User: The target is an HPt domain-containing protein: MNELKYDIKKIVEFLGGGIDETIIASLIGIFVSSVNDEFPAFAEAVAADDRSAIHKIGHKLKGSSANLGFEYFRKLCEDLEQHARNDLDFDYKAAFEQLGTEKQSIEEWFDSVKADYGL

The starting nanobody, numbered sequentially like the target: QVQLVESGGGLVQAGGSLRLSCAASRRTDSINFFAWFRQAPGKEREFVAKIMSLVDRTTYGDSVKGRFTISRDKGKNTVYLQMDSLKPEDTAVYYCAALKDFFSSDEVDDYDYWGQGTQVTVSS

Folding the sequences together gives this model.
Amino acid sequence: MNELKYDIKKIVEFLGGGIDETIIASLIGIFVSSVNDEFPAFAEAVAADDRSAIHKIGHKLKGSSANLGFEYFRKLCEDLEQHARNDLDFDYKAAFEQLGTEKQSIEEWFDSVKADYGL
Amino acid sequence: QVQLVESGGGLVQAGGSLRLSCAASRRTDSINFFAWFRQAPGKEREFVAKIMSLVDRTTYGDSVKGRFTISRDKGKNTVYLQMDSLKPEDTAVYYCAALKDFFSSDEVDDYDYWGQGTQVTVSS
């Protein structure tokens, strides 16, 4: 069996320890819900090459992923945000597809563990 | 519904220190971040420092990093800003802010509750 890519205990450690795992699981649930709520608008912004919207949504999701230590998700958001903020040519569609893959990876992992925390 | 009241502002000479307090009127267990912002005359309100209320994880604006410290007393529902090595450019109205949400927390528009502000003046 492969080790899990994500681990609630690692997120507790990232946040400095001393936090109930159930509280962290609840925060992850809020994060997943927020990403799901934002993703349709983000996809539309990328499809329309709407640099202002890419910048705004990328910034929001960068912040929330940083708070939980989802580093690869955060980096993908930062790349989208910074290129869009600076109005740079960039393969926004390819970066967004990678973000979508990472989103799915986090969701599948969380779905596999959330029942352990009453979620 | 949280009311925030800042105190501790005043006049101080450059190189001096000052400690601001922000008292919350109610329990703050639904608040994810507390922050300090400041607004100098003719400028926009800018981020100074934040503390994640769950774990006391702190973040600072570049211009204050190493000189200012945000902290909290959970028992008193109070957030503090310790300001050391003060400079005339730190002169501003300082605002306490609180955020229920978990998302981006470095921008003015992210915050739900605000105090009325306290004036800090640093003389040369």

Model: All structures and binding effects here are computed predictions, not measurements.

User: Tell me plainly whether Arg57Lys/Ser104Tyr helps or harms the nanobody's binding.

Model: Neither, really, in the prediction. In CDR2, Arg57 touches the target's Phe14 and hydrogen-bonds to its backbone, whereas lysine rests on neighboring Leu15. In CDR3, Ser104 hydrogen-bonds to the target's His59, whereas tyrosine only grazes its Asn67. Neither hydrogen bond seems essential. The starting design remains the reference, the best so far, on which the next mutations are made.

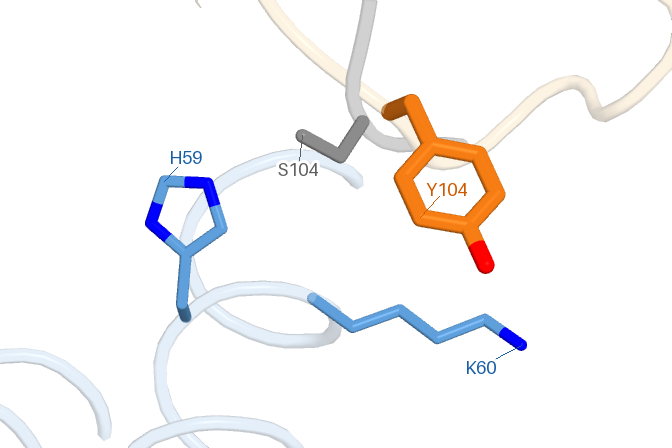
Ser104Tyr near target His59 and Lys60, with the old side chain gray, the new one orange and target residues blue. Here and below, any dashes link polar atoms that lie close in one sampled model; some don't hold up in repeat predictions, and the text doesn't count them.

User: So if I introduce Phe33Tyr/Arg57Ile/Ser104Asp, does binding go down?

Model: No, predicted binding goes up, and this becomes the reference. In CDR1, Tyr33 keeps phenylalanine's contact with target Asn67 and adds a hydrogen bond. Ile57 leaves target Phe14 for Leu15 and Ile19, suitably nonpolar partners. Asp104 leaves target His59 to lie against Gly63, making a backbone-to-backbone hydrogen bond there and another backbone-mediated bond with Asn67.

The whole binder also shifts: its Asp101 gains a salt bridge to target Lys60, and its Phe102 reaches target Phe31. No single mutation can take the credit.

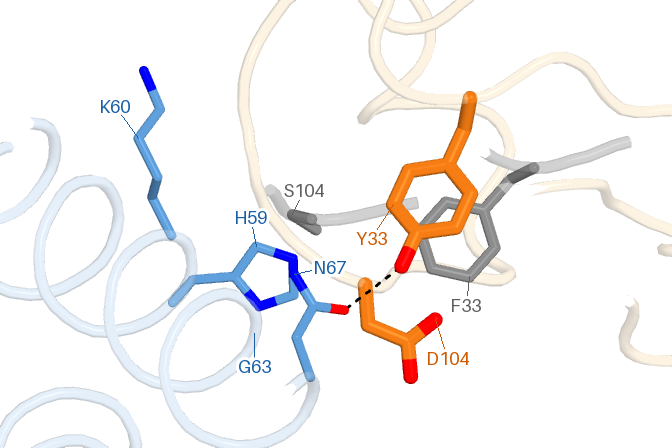
Ser104Asp and Phe33Tyr with target His59, Lys60, Gly63 and Asn67.

User: Does binding survive Leu54Ile intact?

Model: Yes, it is predicted to stay intact. Both isomers touch target Leu27 from CDR2, so where the side chain branches seems to matter little. The reference keeps Leu54.

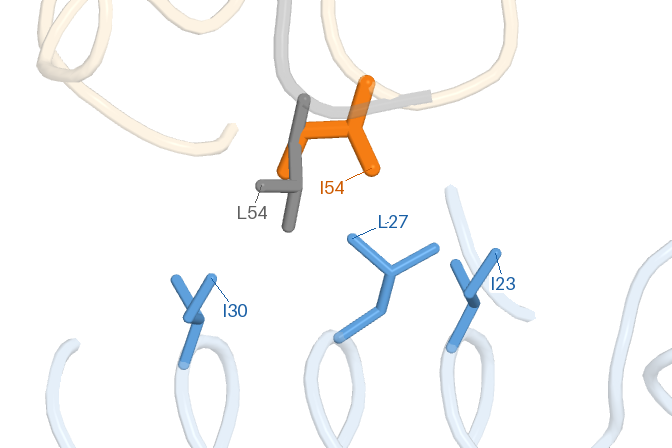
Leu54Ile with target Ile23, Leu27 and Ile30.

User: Does Asn32Tyr make the binder–target association less stable?

Model: No, the modelled association becomes more stable. Asn32 in CDR1 has no lasting contact, while tyrosine lies against target Ile30. Its ring probably helps by covering more of that helix's hydrophobic surface. Tyr32 joins the reference.

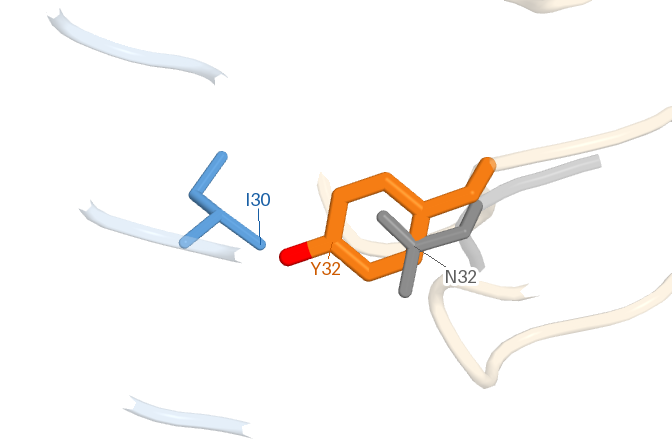
Asn32Tyr beside target Ile30.

User: Is Tyr32Asn/Phe103Asp/Asp104Ser expected to be affinity-enhancing or affinity-reducing?

Model: Expected to be strongly reducing, so the reference stands. The binder cannot be placed reliably, leaving its new contacts unknown. In the reference, Tyr32 covers target Ile30, Phe103 lies across target Lys60, Gly63 and Ser64, and Asp104 bonds to that glycine's backbone. Removing two contacting rings is plausibly costly, but this round cannot separate the three effects.

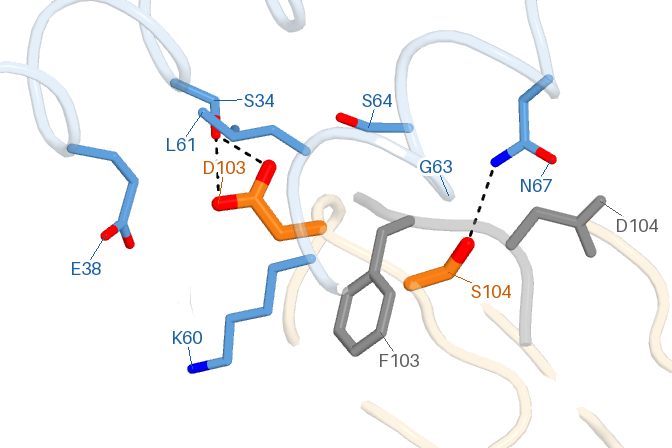
Phe103Asp and Asp104Ser with target residues including Lys60, Gly63, Ser64 and Asn67.

User: Is Asp104Asn likely to strengthen binding?

Model: No, it is predicted to weaken it greatly. Asparagine touches target His59 and Gly63 but lacks aspartate's backbone bond to the glycine. Although binder Met52 gains contact with target Leu27, CDR3 loosens: Asp101 no longer lies against target Lys60, Phe102 loses its backbone hydrogen bond with target Ser64, and Phe103 leaves target Gly63. The two side chains are almost the same size, so the carboxylate may help position the whole loop. Asp104 stays.

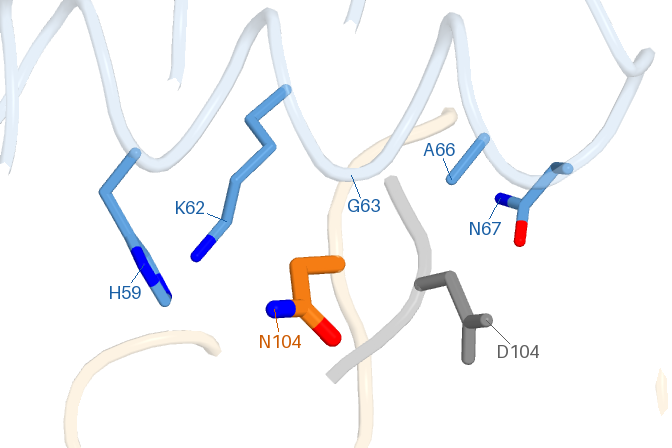
Asp104Asn with target His59, Gly63, Ala66 and Asn67.

User: Plainly, does Tyr33Ser/Phe103Tyr/Asp110Arg help or harm binding?

Model: It harms predicted binding severely and is not kept. No trustworthy bound arrangement emerges, so the explanation rests on the old contacts. Serine may be too short to replace Tyr33 at target Asn67, and Tyr103 adds a hydroxyl where phenylalanine meets the target helix. Binder Asp110 hydrogen-bonds to target His59, and arginine reverses its charge. Any of these could contribute.

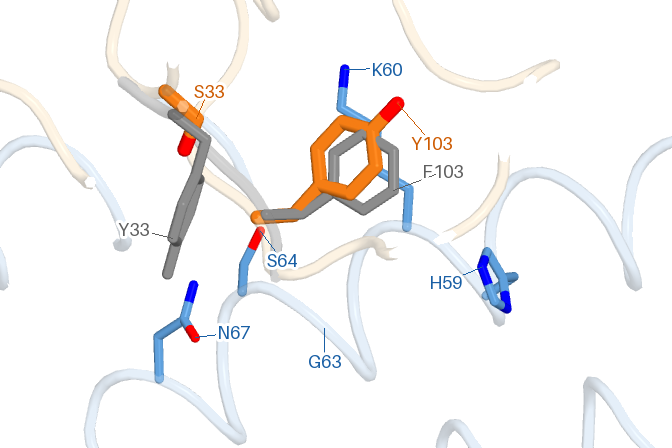
Phe103Tyr and Tyr33Ser with target His59, Lys60, Gly63, Ser64 and Asn67.

User: If I introduce Phe102Gln/Asp104Tyr, does binding go down?

Model: Yes, computed binding drops sharply, and the new contacts cannot be assigned with confidence. Binder Phe102 sits against target Leu27, Ile30, Phe31 and Asn67, a mostly hydrophobic patch that should suit polar glutamine poorly. Tyrosine also replaces the compact aspartate beside target Gly63, so the blame may be shared. The reference is unchanged.

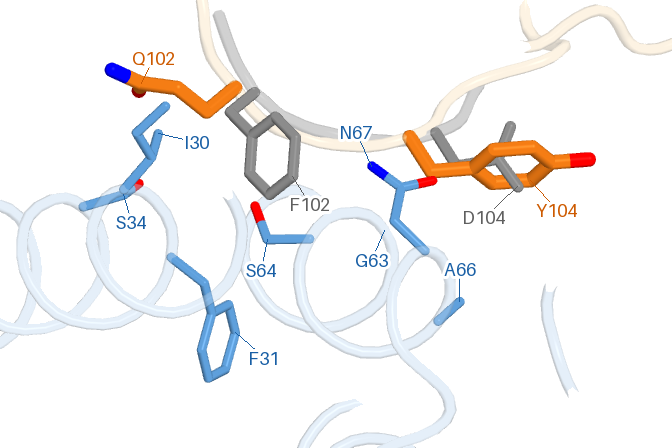
Phe102Gln and Asp104Tyr with target residues including Ile30, Phe31, Gly63 and Asn67.

User: Does binding survive Phe102Ile/Asp110Trp intact?

Model: No, it weakens greatly in the prediction, with no dependable structure for the complex. Isoleucine is hydrophobic but may not fill the space that Phe102's flat ring occupies by target Phe31. Bulky tryptophan could equally disrupt the hydrogen bond Asp110 makes to target His59. Neither is carried forward.

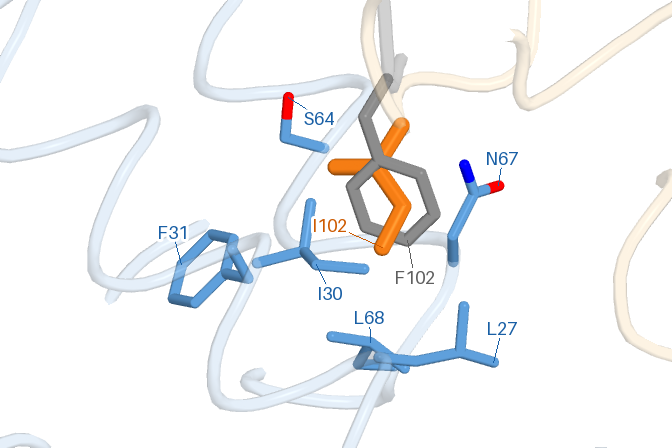
Phe102Ile with target residues including Leu27, Ile30, Phe31 and Leu68.

User: Does Leu54Val make the association less stable?

Model: No, modelled stability is about the same. The shorter valine still reaches target Leu27, suggesting that leucine's extra carbon adds little. The reference stays as it is.

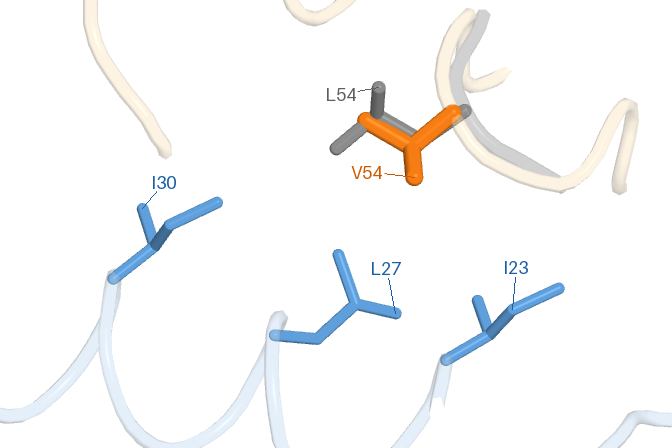
Leu54Val with target Ile23, Leu27 and Ile30.

User: Should I expect Phe103Met to enhance or reduce affinity?

Model: It is expected to enhance it greatly, and Met103 enters the reference. Methionine keeps the ring's contacts with target Lys60 and Gly63 but drops Ser64, while binder Asp104 gains contact with target Ala66. A flexible, unbranched chain may let the loop settle better against the helix, though these small contact changes do not fully explain so large a gain.

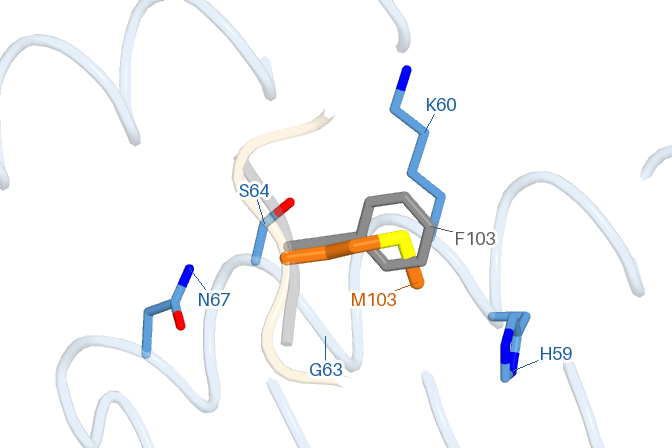
Phe103Met with target His59, Lys60, Gly63, Ser64 and Asn67.

User: Is Lys100Thr/Asp106Ser likely to strengthen binding?

Model: Yes, stronger binding is predicted, and both mutations join the reference. Neither CDR3 position holds a steady contact with the target, before or after. Elsewhere, binder Val55 takes over from Ile57 against target Ile19, and binder Phe102 settles against target Ser64. The effect may be indirect, through loop shape, but the contacts leave the cause open.

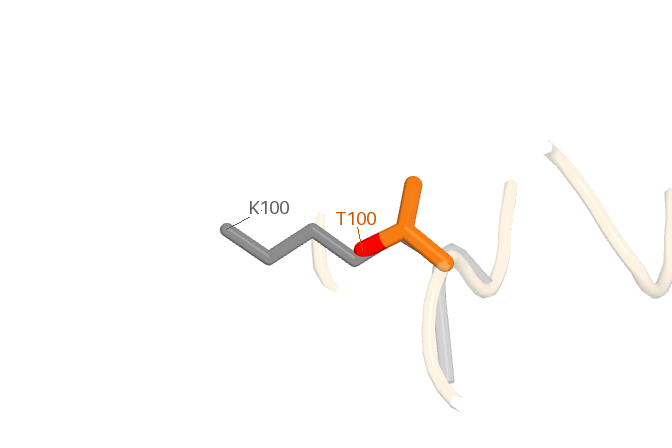
Lys100Thr, with no target residue close enough to draw.

User: Tell me plainly whether Ile57Val/Phe102Tyr/Glu107Asn helps or harms.

Model: It harms predicted binding badly, so the reference holds. Val57 keeps isoleucine's contact with target Leu15, and Asn107 loses only glutamate's faint touch on target His59. Tyr102 gains a hydrogen bond to the backbone of target Leu27 but loses phenylalanine's packing against that residue, Ser64 and Leu68. A hydroxyl intruding on a hydrophobic site is the likeliest cause, though this round does not isolate it.

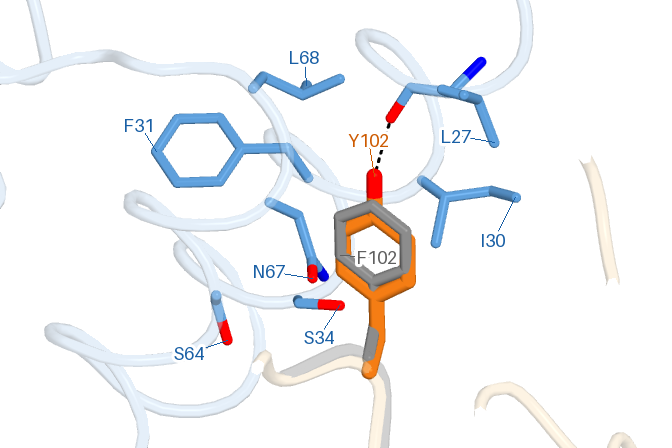
Phe102Tyr with target residues including Leu27, Phe31, Ser64 and Leu68.

User: So if I introduce Met52Phe/Leu54Ile/Ser106Asn, does binding go down?

Model: No, computed binding holds steady. Phe52 touches target Leu27 and Asn67 as methionine does, Ile54 stays on that same leucine, and binder position 106 still has no steady partner. Binder Asp104 loses its packing against target Asn67 with no evident net cost. None of the three is adopted.

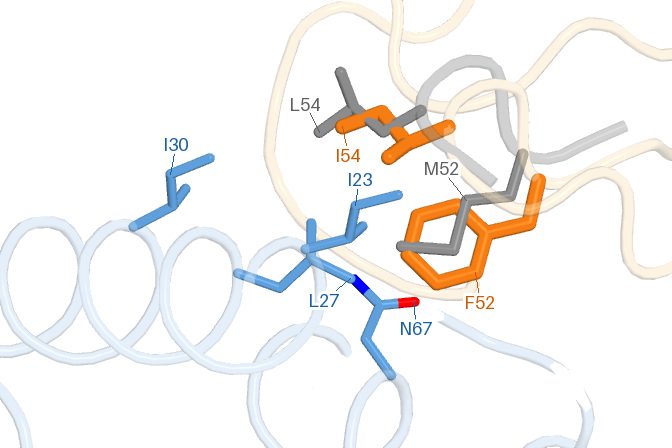
Met52Phe and Leu54Ile with target Ile23, Leu27, Ile30 and Asn67.

User: Does binding survive Leu54Tyr intact?

Model: Yes, according to the prediction. Tyrosine meets target Leu27 just as leucine, isoleucine and valine do, so this position appears to accept nonpolar surfaces of quite different sizes. The reference retains leucine.

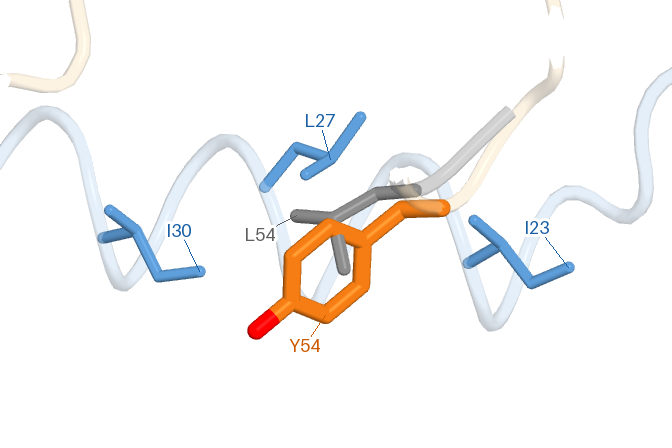
Leu54Tyr with target Ile23, Leu27 and Ile30.

User: Does Met52Trp make the association less stable?

Model: No, predicted stability is about the same, and Met52 stays. Tryptophan keeps the contacts with target Leu27 and Asn67 and extends to Leu15. There seems to be room for a large ring, but an extra contact need not bring a gain.

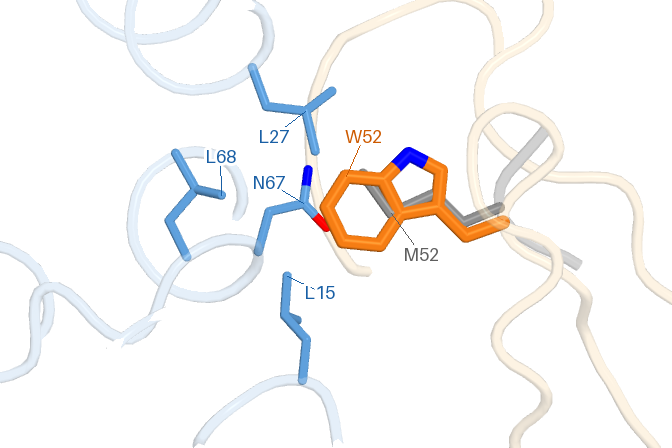
Met52Trp with target Leu15, Leu27, Asn67 and Leu68.

User: Which design is best overall?

Model: The reference carrying Asn32Tyr/Phe33Tyr/Arg57Ile/Lys100Thr/Phe103Met/Ser104Asp/Asp106Ser is predicted to bind far better than the start, with a confidently modelled interface.

Its sequence: QVQLVESGGGLVQAGGSLRLSCAASRRTDSIYYFAWFRQAPGKEREFVAKIMSLVDITTYGDSVKGRFTISRDKGKNTVYLQMDSLKPEDTAVYYCAALTDFMDSSEVDDYDYWGQGTQVTVSS

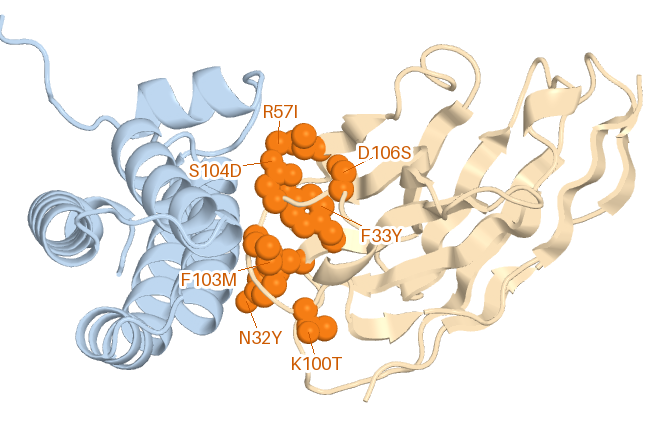
The final complex, with the target pale blue, the binder pale orange and side chains that differ from the start as orange spheres.

User: What does this target want from a binder?

Model: The predictions favor a CDR3 that fits against the target's helices. Binder Phe102 sits at the center, among target Leu27, Ile30, Phe31 and Leu68. Beside it, flexible Met103 does better than phenylalanine, and Asp104, bonded to target Gly63 through the backbone, does better than asparagine. The binder's acidic Asp101 and Asp110 pair with target Lys60 and His59, and small, neutral Thr100 and Ser106 are favored as a pair.

In CDR1, the predictions favor Tyr32 over target Ile30, with Tyr33 hydrogen-bonding to target Asn67. CDR2 supplies nonpolar cover for target Leu15, Ile19 and Leu27, and its positions 52 and 54 tolerate larger rings without benefit.

The clearest thing to avoid is asparagine at binder position 104. The predictions also disfavor replacing Phe102 or Asp110, shortening Tyr33 to serine, and putting aspartate or tyrosine at 103, although those mutations appear only in combinations.